# Mutating a minibinder against a Kitasatospora hemerythrin domain-containing protein

Target, a hemerythrin domain-containing protein from Kitasatospora: MAESVIELIVRDHRAMLRLCGRLRNGEEGRRSALGELDELARAHFRAVEHYVHPLVSRELSDQEPGAGQIAAIDLRAERLLALLARGTAGPDSDRVADGVVDAITEHIRSEEAEVLPALSGAVAPERLEALGELYRADRVPRPEAVPGFAAPPGR

Starting binder: DDDDDDDEYYDLTIRFLRALIDYFKERGLLTDEQERKLDRLIADLENNDDDDRDRAIDEILEYLYKIFKKSPYYRVFLRLFRAFYRFLASV

Here is the predicted structure of the unmutated complex.
């Protein structure tokens, strides 16, 4: 009935992998997939950092590279997505796209191999369903701007 | 060979990282060793050719992340970083 946060995360990971495939499918595939991948990946990274990684970081401890190192991987993906969005072409564009795919693939591998099993062992099934509801709601992009600058709302 | 627009991305990234580091230096949030390492890493980034700039940036970001991941400034750091690169994607 209610979906677990684990099921929702894996579904997002599969969608991200499909978009990564399109990103590497020549310049036309890259252009068509980039906006969708950027939106999905940023929303996913935000939601797991908010609801999942803090729970697992306590359980995995500092000896585990899992959730803590994933945030650094996610920052790299976000940085490279921004570089690619600026219209870099040719061999540099291919290299940047490979970097994006590598970072997202590493995020998925680490999260599914280490983070999700730790989460499943740390919380009851009913809580996984409650986290699923929170994850789904927070994953939706939020259009509000943060006041304080004359810049247009980027959020 | 027509990637000169990338230089603006890297120039803005360097300025953002310097401002962020200076903000934390001024508040006493970095040890002397951390300040020296960050100064060295930023200088190396400024002097790198195109092949190594992304690796140099990633090294700086990973080090900043390690410094702040258990700090009350962790979420502010993440939010500023994400807002900056979302801004860069739009310009």
């Amino acid at each position: 009935m209610a979906e677990s946060v684990i099921e929702l995360i894996v579904r997002d990971h599969r969608a991200m992998l499909r978009l990564c495939g399109r990103l590497r499918n020549g310049e036309e595939g890259r252009r068509s997939a980039l906006g969708e991948l950027d939106e999905l990946a940023r929303a996913h990274f935000r939601a797991v950092e908010h609801y999942v990684h803090p729970l697992v970081s306590r359980e995995l401890s500092d000896q585990e590279p899992g959730a803590g190192q994933i945030a650094a991987i996610d920052l790299r993906a976000e940085r490279l997505l921004a570089l690619l969005a600026r219209g870099t072409a040719g061999p540099d564009s291919d290299r940047v796209a490979d970097g994006v795919v590598d970072a997202i693939t590493e995020h998925i591998r680490s999260e599914e191999a280490e983070v999700l099993p730790a989460l499943s062992g740390a919380v009851a099934p009913e809580r996984l369903e409650a986290l699923g509801e929170l994850y789904r709601a927070d994953r939706v992009p939020r259009p509000e701007a943060v006041p304080g600058f004359a810049a247009p709302p980027g959020r | 060979d027509d990637d000169d627009d990338d230089d603006e991305y890297y120039d803005l990234t360097i300025r953002f990282l310097r401002a962020l580091i200076d903000y934390f230096k001024e508040r006493g949030l970095l040890t002397d060793e951390q300040e020296r390492k960050l100064d060295r890493l930023i200088a190396d980034l400024e002097n790198n050719d195109d092949d190594d700039r992304d690796r140099a940036i990633d090294e700086i970001l990973e080090y900043l992340y390690k410094i702040f991941k258990k700090s009350p400034y962790y979420r502010v750091f993440l939010r500023l970083f994400r807002a900056f690169y979302r801004f860069l994607a739009s310009v």

All structures and effects described here are computational predictions of the binding interface, not measurements.

## R82P

Problem: Binder R82, in helix 4, packs against target E78 and forms a salt bridge with it. How does R82P affect predicted binding strength?

Solution: Predicted strength falls sharply, and the mutant cannot be placed reliably on the target. Proline removes the positive charge and probably disrupts the helix. The starting binder remains the parent sequence.

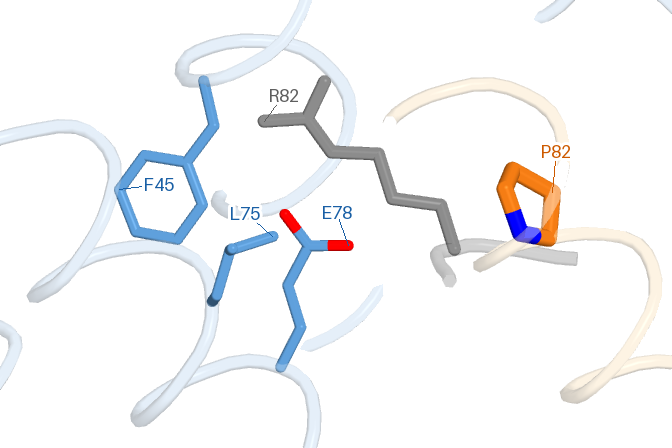
R82P laid onto the parent's pose near target F45, L75 and E78, with the old side chain gray, the new one orange and target residues blue. The close-ups each come from a single predicted structure, whose polar contacts are dashed; the text counts only contacts that most of the models share.

## F81P

Problem: Binder F81, in helix 4, rests against target L75. Is F81P predicted to bind better, worse or the same as the parent sequence?

Solution: Far worse, with no dependable pose. Proline lacks both the aromatic ring and the backbone NH that a helix needs, so packing and fold probably suffer together. The mutation is dropped.

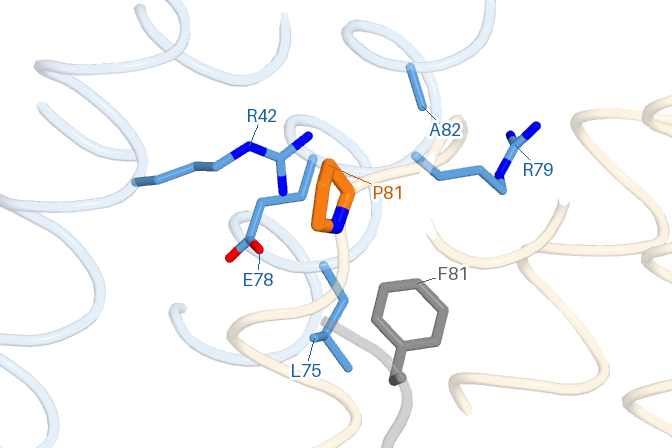
F81P laid onto the parent's pose near target R42, L75, E78, R79 and A82.

## D5I

Problem: Binder D5, in the acidic N-terminal loop, only grazes target R86. Does D5I raise predicted binding?

Solution: It does. The pose shifts and I5 packs against target D92. Binder D6 escapes its repulsion with D92 and forms a salt bridge with target R86, while binder A83 meets target V146. Removing a negative charge likely helps this loop settle beside an acidic residue. The mutant becomes the parent sequence.

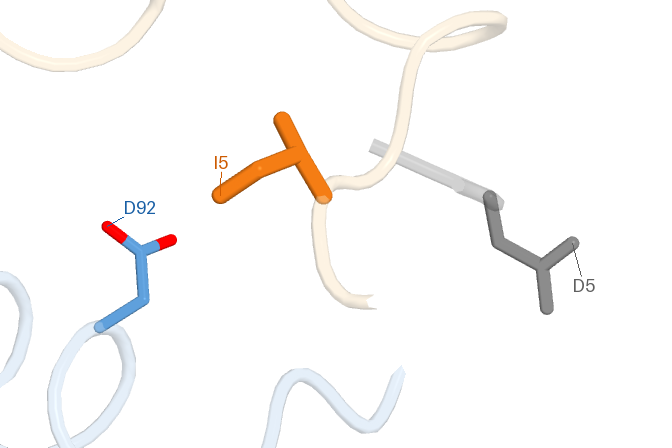
D5I beside target D92, with the old binder laid onto the new pose.

## E8D

Problem: Binder E8, in helix 1, forms a salt bridge with target R86. Does E8D weaken the modelled interaction?

Solution: Yes, it does. Aspartate keeps the charge but appears too short, hardly reaching R86. Other contacts go too, including binder Y85 against target A82. E8 stays.

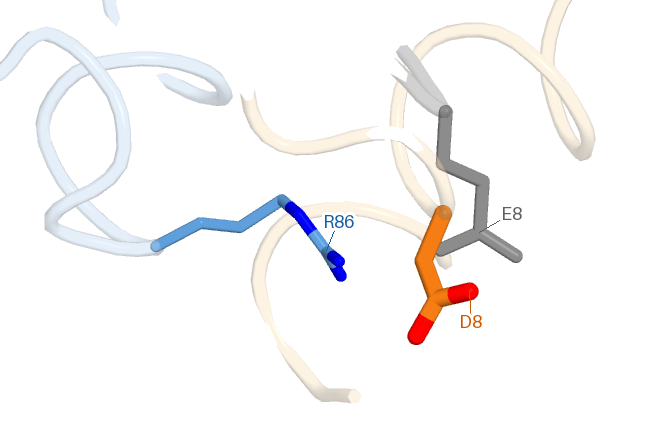
E8D beside target R86.

## F77Y and L88M

Problem: In binder helix 4, F77 packs against target L75, and the backbone of L88 hydrogen-bonds to target R86. Is the F77Y, L88M mutant worth synthesizing for tighter predicted binding?

Solution: No, it is expected to bind far worse, and no trustworthy pose emerges. A hydroxyl may be unwelcome beside L75, or methionine may fit differently from leucine, but the effects cannot be separated. Neither is kept.

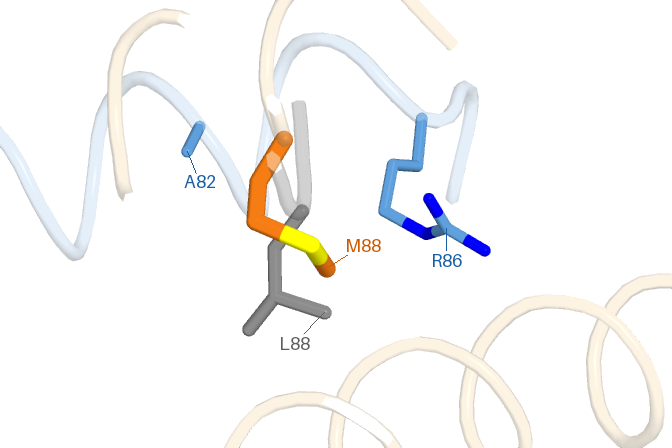
L88M near target A82 and R86.

## F16Y and R79K

Problem: Binder F16, in helix 1, has no consistent target contact, and binder R79, in helix 4, brushes target H50 and V146. Do F16Y and R79K make the predicted association less stable?

Solution: Yes, predicted stability falls. Binder Y16 and Y23 reach target F149, but K79 makes no lasting contact. Binder Y9 loses a hydrogen bond to target R79, and binder L78 leaves target E49. The losses may outweigh the aromatic packing, though neither mutation can be singled out. Both are dropped.

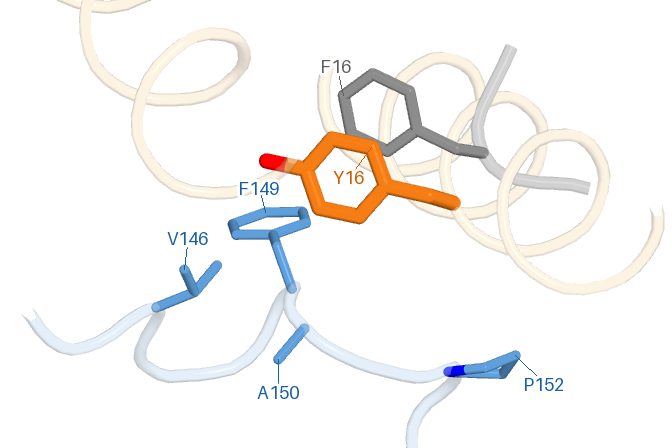
F16Y near target V146, F149, A150 and P152.

## Y9H and I57V

Problem: Binder Y9, in helix 1, hydrogen-bonds to the backbone and side chain of target R79 and packs against target L83 and R86. Binder I57, in helix 3, leans on that same R79. What do Y9H and I57V do to predicted binding strength?

Solution: It drops steeply. V57 still touches R79, but H9 retains only L83. The pose shifts, binder D6 and L88 lose their bonds to target R86, and binder D3 and D6 approach the like-charged target D92. Losing tyrosine's reach and hydroxyl is a plausible cause, although I57V may contribute. The parent sequence stands.

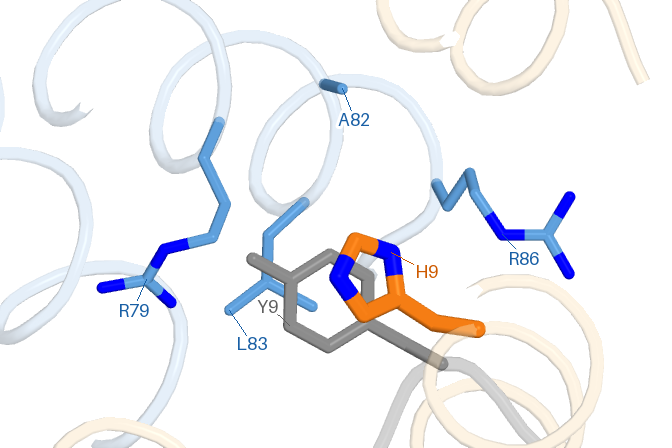
Y9H near target R79, A82, L83 and R86.

## R86G

Problem: Binder R86, in helix 4, forms a salt bridge with target E144 but lies near the positive target R42 and R46. How does R86G compare with the parent sequence in predicted binding?

Solution: About the same. G86 scarcely touches R42, and in a shifted pose binder R82 trades its salt bridge with target E49 for packing on target F45 and R46. The lost attraction and relieved repulsion may roughly cancel. The mutation is not carried forward.

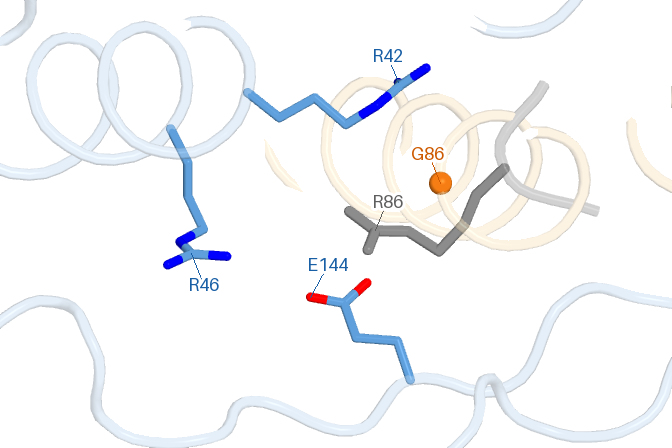
R86G near target R42, R46 and E144.

## Y10H and F87L

Problem: Binder Y10, in helix 1, skims target L83 and R95, while binder F87, in helix 4, skims target A151 and P152. Do Y10H and F87L raise predicted binding?

Solution: They don't; they lower it greatly, leaving the pose uncertain. Such light contacts do not explain the loss. One or both large rings may support the binder's own fold, so shrinking them could matter indirectly. Both mutations are discarded.

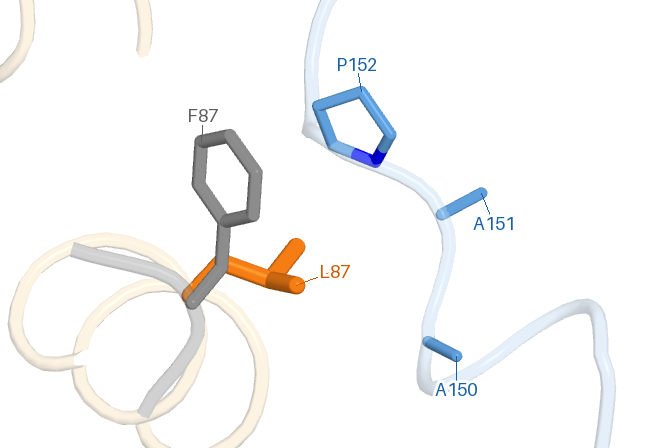
F87L near target A150, A151 and P152.

## D6E

Problem: Binder D6, in the N-terminal loop, forms a salt bridge with target R86. Does D6E weaken the modelled interaction?

Solution: Yes, it weakens it. E6 loses the bridge and sits near the negative target D92, and binder Y9 gives up a hydrogen bond to target R79. The longer side chain seems to misplace the charge, despite new contacts such as binder I5 on target R86. D6 stays.

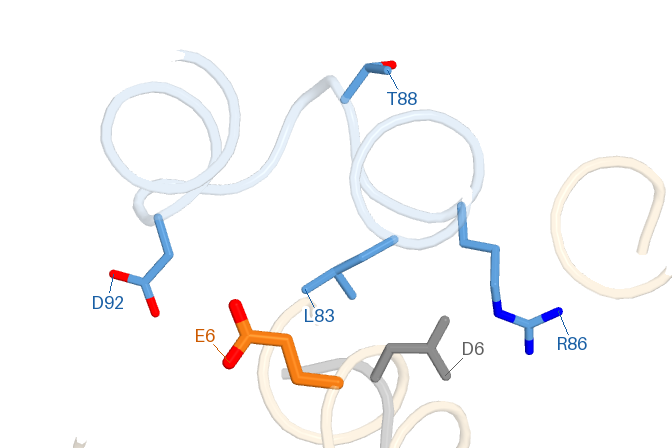
D6E near target L83, R86, T88 and D92.

## A89Q

Problem: Binder A89, late in helix 4, packs against target A82. Is A89Q worth synthesizing for tighter predicted binding?

Solution: No, it is expected to bind worse. Q89 keeps A82 and hydrogen-bonds to target D38 and R42, while binder L12 and R15 reach target F149. However, binder Y9 loses a hydrogen bond to target R79, and binder R82 its salt bridge to target E49. Fitting a longer side chain may disturb more than it adds. A89 is retained.

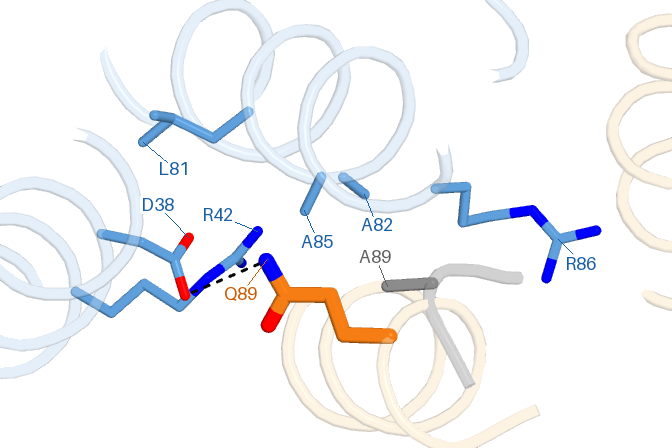
A89Q near target D38, R42, L81, A82, A85 and R86.

## R86W

Problem: Binder R86, in helix 4, pairs with target E144 while facing the like charges of target R42 and R46. Does R86W make the predicted association less stable?

Solution: Yes, it becomes less stable in the model. W86 packs against target R42, P141 and P143, but the E144 bridge is gone. Glycine also gives up that bridge without a net penalty, so tryptophan's bulk is the likelier problem. The parent sequence is unchanged.

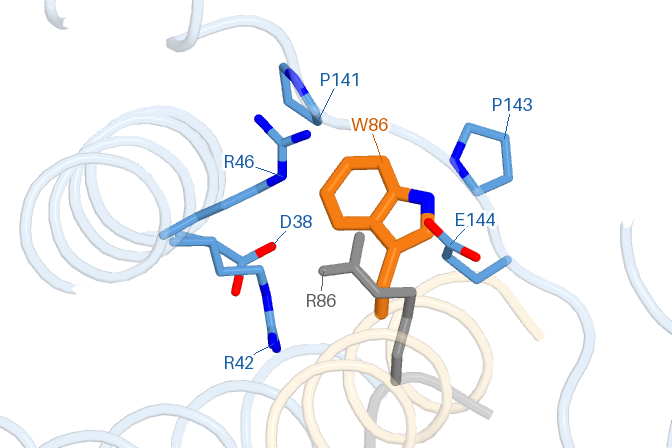
R86W near target D38, R42, R46, P141, P143 and E144.

## L80Y

Problem: Binder L80, in helix 4, packs against target F149. What is the impact of L80Y on predicted binding strength?

Solution: Predicted strength decreases. Y80 lies against target A145 and V146 instead, and binder Y9 loses a hydrogen bond to target R79. Leucine probably fits beside F149 better than a larger, hydroxyl-bearing ring. L80 stays.

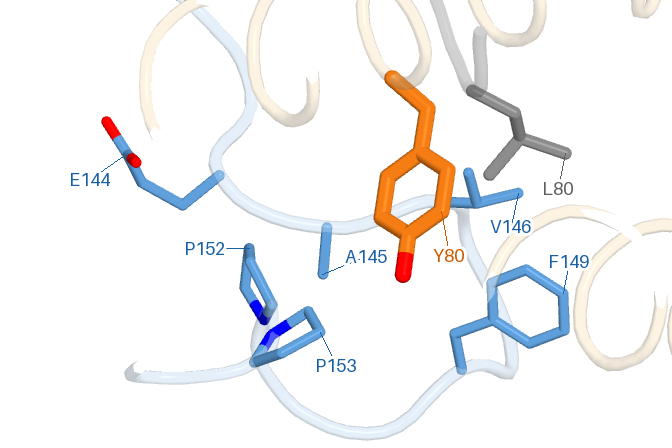
L80Y near target E144, A145, V146, F149, P152 and P153.

## F87W

Problem: Binder F87, in helix 4, makes only glancing contact with target A151 and P152. Is F87W predicted to bind better, worse or the same?

Solution: Better. W87 packs against P152, probably because its broader ring reaches the proline, a favorable partner for aromatics. Binder D6, A19 and F81 gain contact with target L83, F149 and E78, respectively, although binder L78 leaves target L75. This mutant, which also carries D5I, becomes the parent sequence.

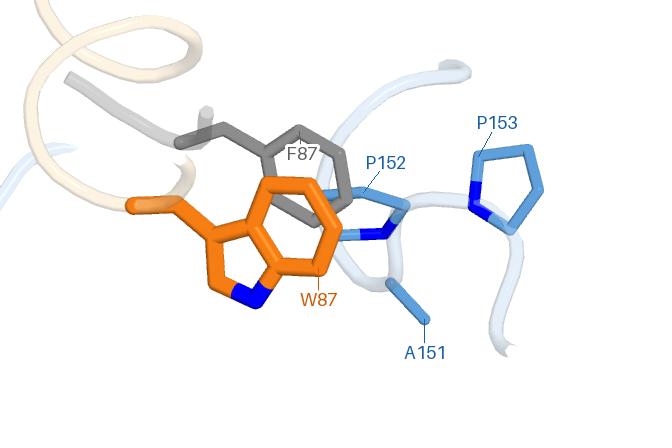
F87W near target A151, P152 and P153.

## R75H

Problem: Binder R75, in helix 4, packs against target H50. Does R75H raise predicted binding?

Solution: It doesn't; it lowers it. H75 loses H50 and only brushes target E49, suggesting that histidine is too short. Binder W87 gains target P153, but binder A19 and F81 part from target F149 and E78. R75 is kept.

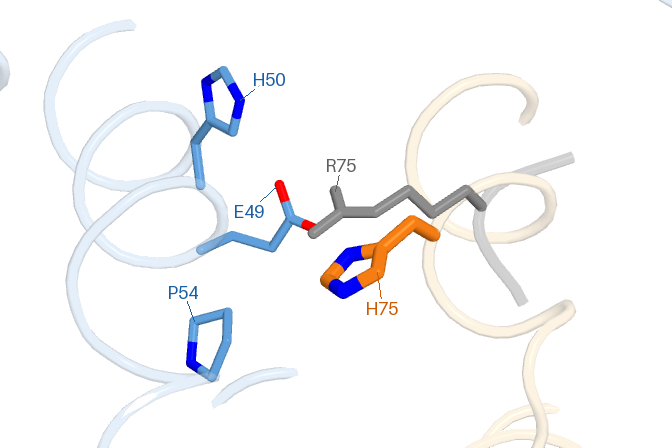
R75H near target E49, H50 and P54.

## Y65I and K69I

Problem: In binder helix 3, Y65 hydrogen-bonds to the backbone of target G68 and packs against target A71, while K69 hardly touches G68. Do Y65I and K69I weaken the modelled interaction?

Solution: No, the modelled interaction tightens. I65 gives up the hydrogen bond but packs across target G68, A71, A72 and L75. I69 meets target A67, and binder L78 regains L75. This nonpolar stretch of helix likely suits aliphatic side chains, though the credit cannot be divided between the mutations. Both are carried forward.

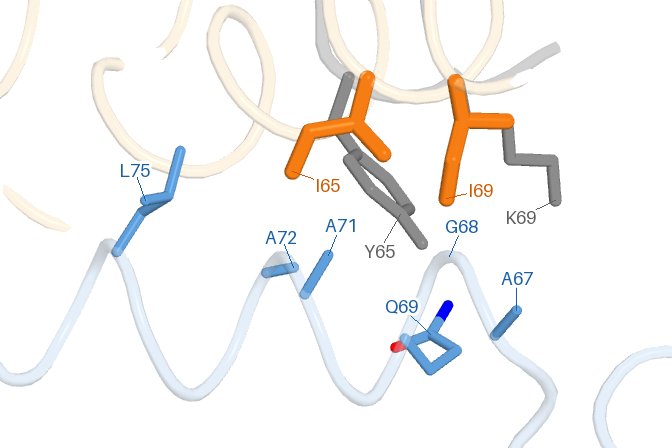
Y65I and K69I near target A67, G68, Q69, A71, A72 and L75.

## The resulting design

The best design combines D5I, Y65I, K69I and F87W. It is predicted to bind far better than the starting binder, with a confidently modelled interface.

Final binder: DDDDIDDEYYDLTIRFLRALIDYFKERGLLTDEQERKLDRLIADLENNDDDDRDRAIDEILEYLIKIFIKSPYYRVFLRLFRAFYRWLASV

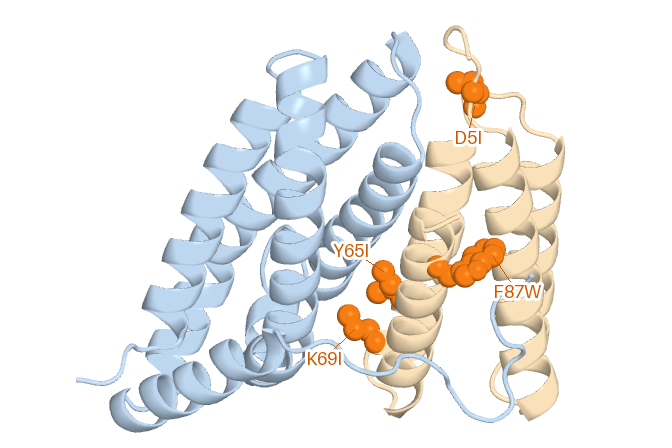
The final complex, with the target pale blue, the binder pale orange and the side chains that differ from the start as orange spheres.

## What this target wants from a binder

The predictions favor nonpolar side chains along target A67 to L75, supplied by binder I65, I69, F77, L78 and F81. On the target's C-terminal loop, they favor binder L80 beside F149 and a broad ring, W87, against P152 and P153.

The target's arginines call for well-placed polar partners. Binder D54 and D58 form salt bridges with target R79, and binder Y9 hydrogen-bonds to it. Binder D6 and E8 pair with target R86, where length matters, since swapping either acid for the other lowers predicted binding. Binder R82 complements target E78, and uncharged binder I5 suits the spot beside target D92.

The predictions disfavor proline at binder 81 or 82, histidine at 75, tyrosine at 80, tryptophan at 86, glutamine at 89, and acids crowding target D92. They also argue against changing binder Y9, Y10, F77 or L88 casually, though these are only tested in paired mutations.